The target is Blc, a bacterial outer membrane lipoprotein. The site considered here is made largely of loops and helical segments rich in aromatic and other nonpolar residues, and the binder is a nanobody.

Target sequence: MAQADYLPHQTVEGEQPLPPVAQLDVERYLGTWNQLAAIPQIFTLQCARNVQAQYGLIDATAISVINTCQTWLRRTSRIEGFALVLDTETNAQLRVEFPSVPFSAGEEVNYVVTYIDEDYTWALVGDPERSSGFVLARDKHFSREQWQEVRQIVEARGYNSWRFWTTPTTGGKPVSLPLSIF

Starting nanobody: EVQLVESGGGLVQPGGSLRLSCAASGRTSDILAMAWFRQAPGQEREFVAGILVRRGIPLYADSVRGRFTNSRDNSKNTLYLQMNSLRAEDTAVYYCAAVTTLGFGSVTNPNQFDYWGQGTLVTVSS

Co-folded model of the target and the binder:
């Protein structure tokens, strides 16, 4: 049997920075979002399920951020921060910082809303270099068709969908699955 | 408080296979993730493969996906890297790493890892 030294359908993750949506309506973006899939990050390794973000308005260019999850010890982990709108043309390129985490400080964009549907029911967010990525939704679940759409959009934005894994969510998927299976 | 010891490196011809091992000892219950990184001369350390310990999810760099398989023996606290279809560009020192401290950053970023082994050299003959 010949060895598979090449994966012919493998895509090179984006050569261009992750593009923002043309315009983000900040007020419509506020409120609670459930993370239904993500590229794993160190901070979320403590999280067993129910990863959420809560966004509130501080002023015209600043957003409060509260991230929560349920840990493996069945406790709520909570961290507070803020997001600065750095690109007022789109409002979709932001700098998120958490004061309790020193290496989160800086001036560069690290939060790019690269997709959001017309009704603001789900979004794809990442950073310009695609070292992170996560799928946010108002609901705690997607239909099969929605998962296929999410995978297609993740791939259209230059990500390899194998890097995204579903986030266990009460009322949604109970286990982590790779996005590439949809 | 975590100690990591790699083994299994060596000289191999292109197309060959090697299996690397990383034995973890100490406070291994605190480990959130383990990973293999590699460093060729004049290059920065690059992510090769990782595993999210609690979920058992394996992660791979695009350059090794399909050729390398990452696995962990929980009873021995040992991480394995099965490397098949080796190429000259796989020549590097391979390091095992573990993270126990929460932080914001990618599991593919070497700066996020608290503990490192001494490295094991893999040479794929040209």

At the start, the nanobody's CDR3 lies against target I42 and F43, while CDR2 reaches target W72 and W165. Residues are numbered sequentially along each chain, not by an antibody scheme. Every structure and binding outcome here is computed, and none is measured.

Binder G103, in CDR3, makes a backbone-to-backbone hydrogen bond with target F43. What does G103->R do?

Prediction: The mutation is predicted to stabilize the complex greatly, and it is carried forward. The pose shifts, and the arginine keeps the hydrogen bond while resting against target I42. Its long side chain probably covers nonpolar surface that glycine cannot reach.

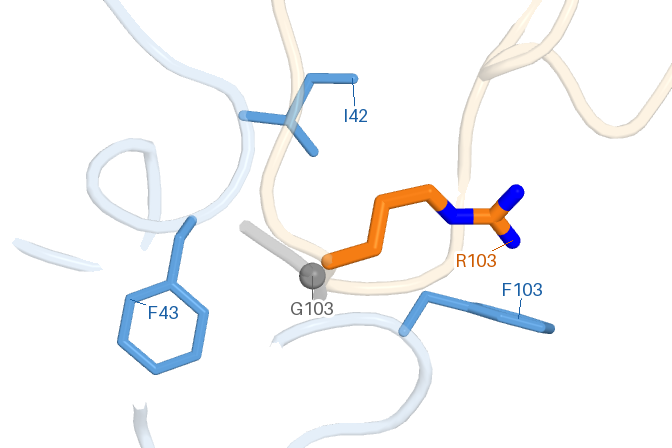
G103->R near target I42, F43 and F103, with the old side chain gray, the new one orange and target residues blue. In every panel, a dashed line is a polar contact in that particular model; only those that persist from model to model count as bonds in the text.

Binder G105, in the same loop, pairs its backbone with that of target I42. How does G105->M fare?

Prediction: Predicted affinity falls far below that of the best design so far, so glycine stays. The candidate has no reliable pose. There may be no room for a side chain where the two backbones meet.

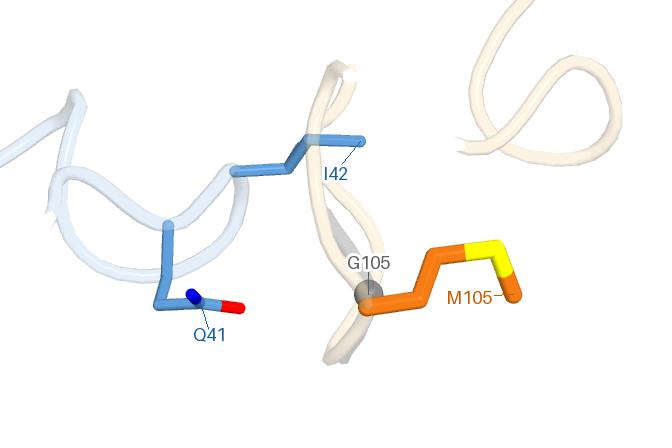
G105->M overlaid on the earlier pose, with target Q41 and I42.

In CDR2, binder R54 rests against target W72. What follows from R54->G?

Prediction: This is predicted to destabilize the complex severely, and no dependable binding arrangement emerges. Glycine leaves nothing to cover the tryptophan ring and may also loosen the loop.

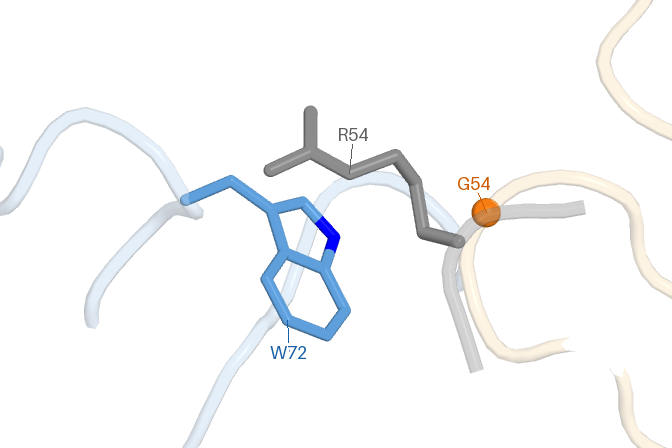
R54->G beside target W72.

Binder F104, in CDR3, sits among target F43, F98 and V101. What happens with F104->Y?

Prediction: Predicted affinity drops sharply, and the nanobody can no longer be placed with confidence. Tyrosine adds only a hydroxyl, but in these nonpolar surroundings that group may lack either space or a hydrogen-bond partner.

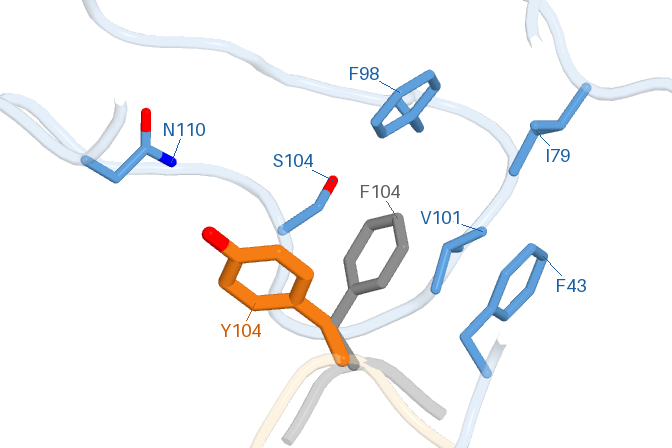
F104->Y overlaid on the earlier pose, with target F43, I79, F98, V101, S104 and N110.

Further along CDR3, binder Q112 touches target I42. Where does Q112->L lead?

Prediction: Predicted affinity rises, and L112 joins R103 in the best design so far. Leucine still touches target I42, and likely suits that hydrocarbon better than a polar amide does. Elsewhere, binder D62 gains contact with target W162, and binder S106 makes a backbone hydrogen bond to target Q41.

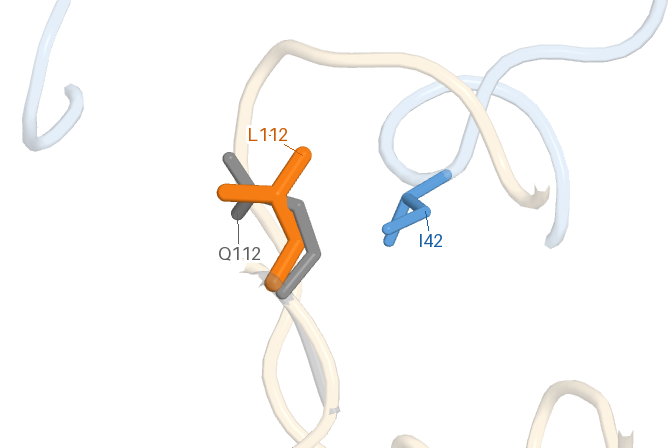
Q112->L beside target I42.

Binder F104 now contacts target F43, I79, F98, V101 and S104. What is the effect of F104->V?

Prediction: A large destabilization is predicted, so phenylalanine remains. Of those target residues, valine reaches only V101. It is nonpolar, but apparently too small to fill the space the ring occupies.

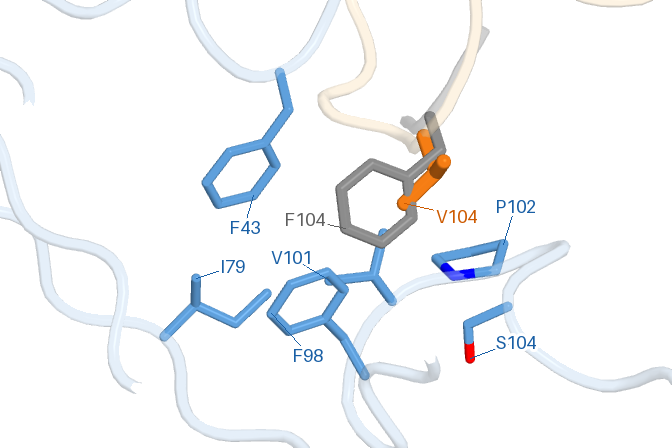
F104->V with target F43, I79, F98, V101, P102 and S104.

Binder P58, in CDR2, only grazes target W165. How does the complex respond to P58->I?

Prediction: Predicted affinity falls steeply. The nanobody shifts, isoleucine finds no consistent partner, and binder D62 loses contact with target W162. Proline's constrained backbone may help hold CDR2 in shape, a role that needs little direct contact.

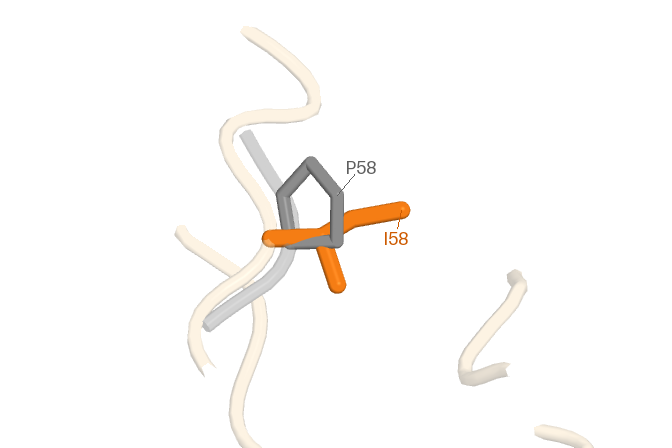
P58->I, with the earlier binder overlaid on the new pose and no target residue near enough to draw.

Back in CDR3, binder G105 still has its backbone hydrogen bond to target I42. What about G105->T?

Prediction: Threonine is predicted to destabilize the complex heavily, leaving the pose uncertain. A small polar side chain thus fares as a long nonpolar one does, which suggests a need for glycine's compactness or its unusual backbone angles.

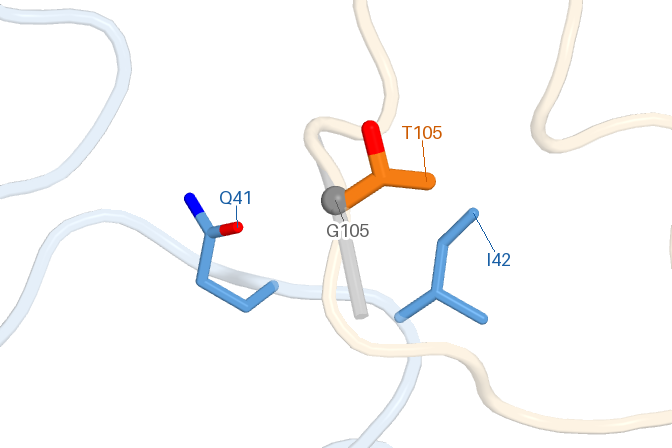
G105->T overlaid on the earlier pose, with target Q41 and I42.

Binder R103 lies against target I42 and bonds through its backbone to target F43. What does R103->L bring?

Prediction: It brings a large fall in predicted affinity, with no trustworthy pose. Nonpolar bulk alone seems insufficient here. Branched leucine may fit poorly where arginine can extend a slender chain and leave its charged tip in water.

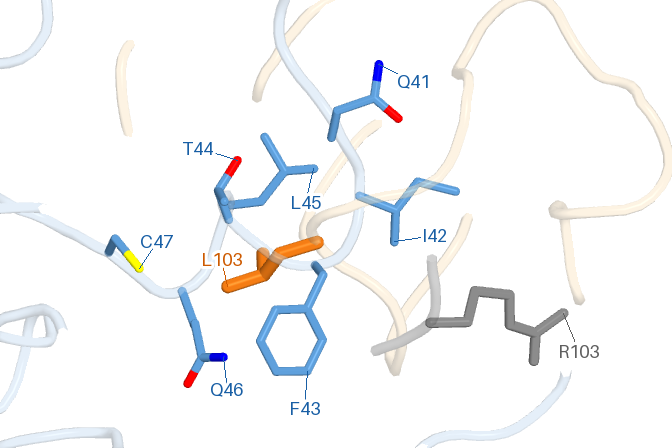
R103->L overlaid on the earlier pose, with target Q41 through C47.

Binder V99 is another CDR3 residue touching target I42. How does V99->T turn out?

Prediction: The complex is predicted to be far less stable, and its arrangement is unresolved. Threonine has nearly the shape of valine but trades a methyl for a hydroxyl, so the likely cost is burying a polar group against isoleucine.

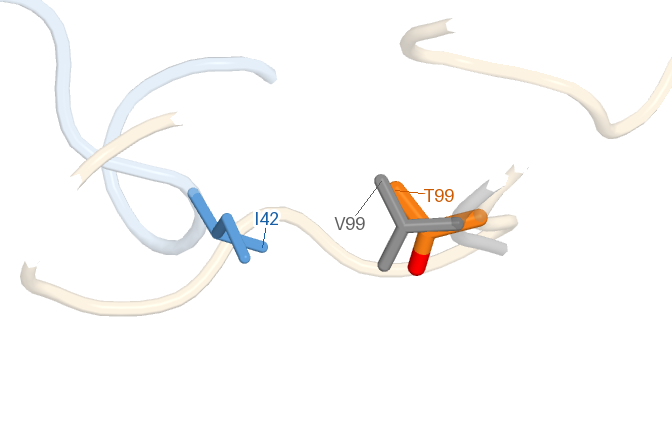
V99->T overlaid on the earlier pose, with target I42.

Binder L59, in CDR2, makes glancing contact with target P40 and W165. What comes of L59->T?

Prediction: Predicted affinity is much lower, and no convincing pose appears. Such light contacts do not explain so large an effect, though leucine may help support the nanobody's own structure.

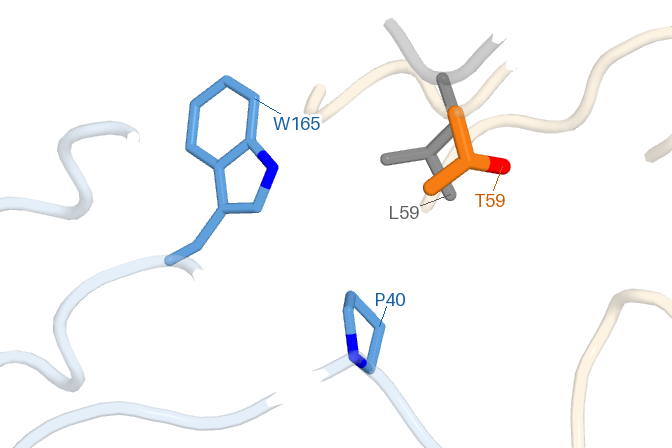
L59->T with target P40 and W165.

Binder R55, in CDR2, hydrogen-bonds to target S176 and the backbone of target C47 and A48, and lies against target W72 and P168. What happens with R55->S?

Prediction: Serine is predicted to stabilize the complex, and it is carried forward with R103 and L112. It keeps only the contact with target W72. Meanwhile binder I57 gains target S176, binder P58 settles against target W165, and binder R103 reaches target P102. Binder F104 loses target F43 and V101, and binder S106 loses its bond to target Q41. The smaller residue may let the loops seat better overall, outweighing the lost hydrogen bonds.

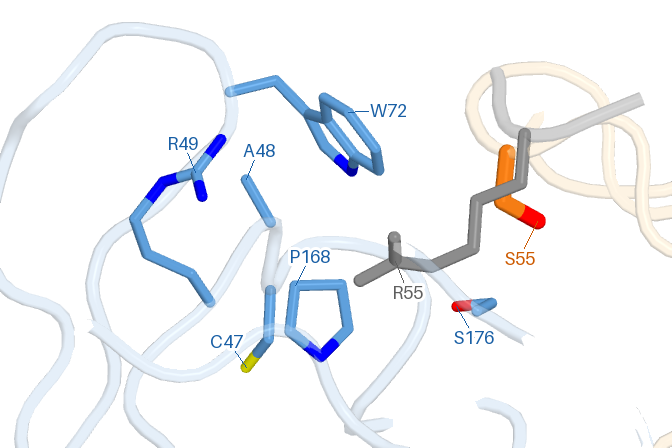
R55->S with target C47, A48, R49, W72, P168 and S176.

Binder L112 now touches both I42 and F103 of the target. How does L112->I compare?

Prediction: Predicted affinity falls a long way, so leucine stays. Isoleucine keeps target I42 but loses target F103, and binder L32 in CDR1 parts from target L45. Moving the branch closer to the backbone probably spoils the fit, although the two side chains are the same size.

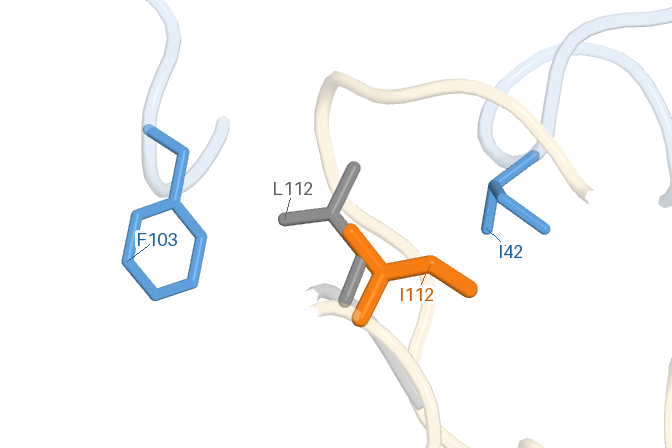
L112->I with target I42 and F103.

Binder R54 still leans on target W72. What does R54->K do?

Prediction: Predicted affinity is essentially unchanged, and the best design so far keeps arginine. Lysine makes the same contact, suggesting that its hydrocarbon chain serves equally well and that the guanidinium group is dispensable.

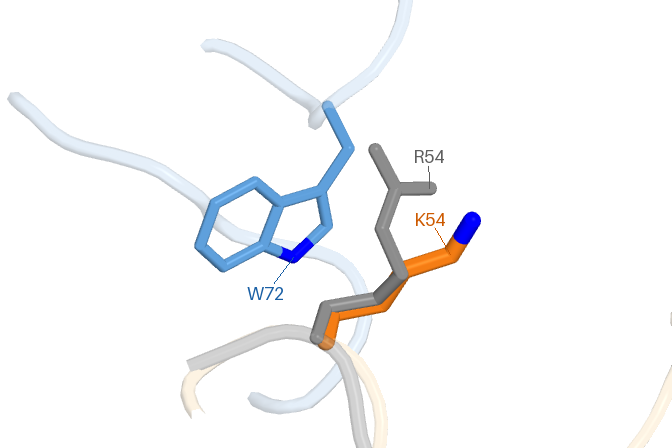
R54->K beside target W72.

Binder R103 now contacts target I42, P102 and F103, alongside its backbone bond to target F43. What is the effect of R103->G in this setting?

Prediction: The reversal is predicted to destabilize the complex strongly. Glycine retains only the backbone bond. Binder F104 moves back toward target F43, I79 and V101, giving up target F103 and S104 and a backbone hydrogen bond with target P102. Arginine therefore seems both to supply contacts and to position its neighbor.

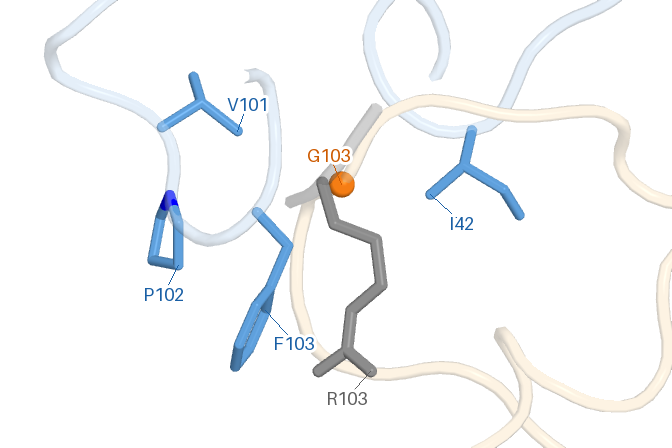
R103->G with target I42, V101, P102 and F103.

Return to binder R54 and its contact with target W72. How does R54->Y fare?

Prediction: Predicted affinity holds about level, and arginine is retained. Tyrosine also rests on target W72. Since arginine, lysine and tyrosine all serve and glycine does not, a sizable side chain appears to matter more than a positive charge.

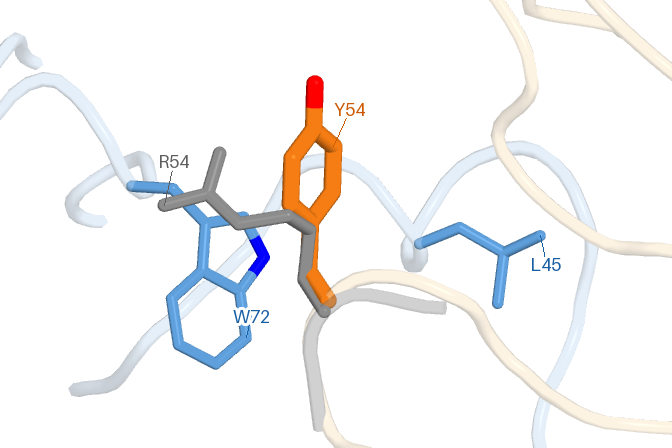
R54->Y with target L45 and W72.

Next door, binder S55 also touches target W72. What follows from S55->D?

Prediction: Aspartate is predicted to destabilize the complex greatly, and the candidate has no well-defined pose. Serine and arginine are both accommodated here, so size is an unlikely cause. A negative charge may be costly beside the tryptophan ring and nearby backbone carbonyls.

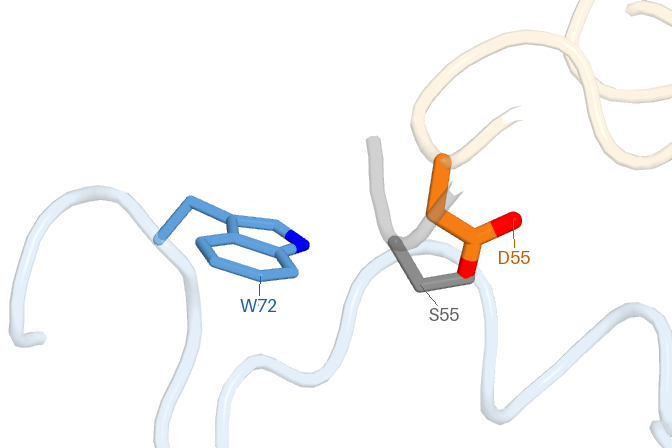
S55->D beside target W72.

The best design overall carries R55->S + G103->R + Q112->L. Its predicted affinity is far above that of the starting nanobody, and its interface is modelled with confidence.

Final nanobody: EVQLVESGGGLVQPGGSLRLSCAASGRTSDILAMAWFRQAPGQEREFVAGILVRSGIPLYADSVRGRFTNSRDNSKNTLYLQMNSLRAEDTAVYYCAAVTTLRFGSVTNPNLFDYWGQGTLVTVSS

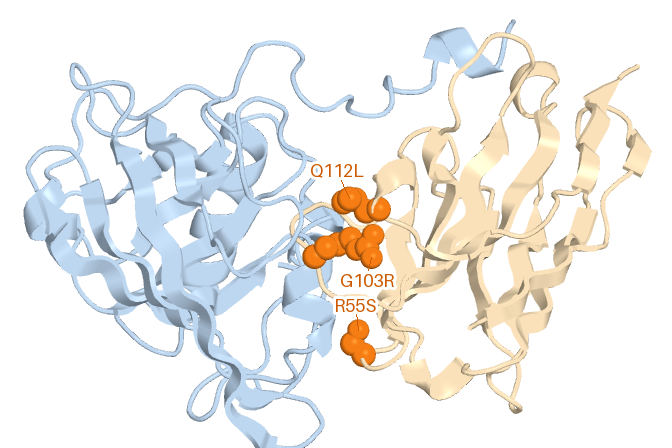
The whole final complex, with the target pale blue, the binder pale orange and the side chains that differ from the start as orange spheres.

What, then, does this target want from a binder? The predictions favor a CDR3 that surrounds target I42 with nonpolar side chains, here binder V99, V107 and L112, while the backbones of binder R103 and G105 bond to target F43 and I42. Among the residues tried, they favor arginine at binder position 103, reaching target I42, P102 and F103, and glycine at position 105. Binder position 104 does best with phenylalanine, against target F98, F103 and S104, and binder position 112 with leucine, which spans target I42 and F103.

In CDR2, the predictions favor a sizable side chain at position 54 and a small, neutral serine at 55, both against target W72. They also favor keeping binder P58 and L59, which meet target W165 and P40 respectively. Binder L32 and L52 on target L45, and framework D62 and R65 on target W162, extend the interface, though no candidate tests them directly.

The changes to the binder that the predictions disfavor are a hydroxyl at 99 or 104, a small residue at 104, a side chain at 105, glycine at 54 or 103, leucine at 103 and aspartate at 55. Isoleucine at 58 or 112 and threonine at 59 are also costly. At this site, a seemingly conservative mutation can sharply lower predicted affinity, while one that gives up hydrogen bonds can raise it.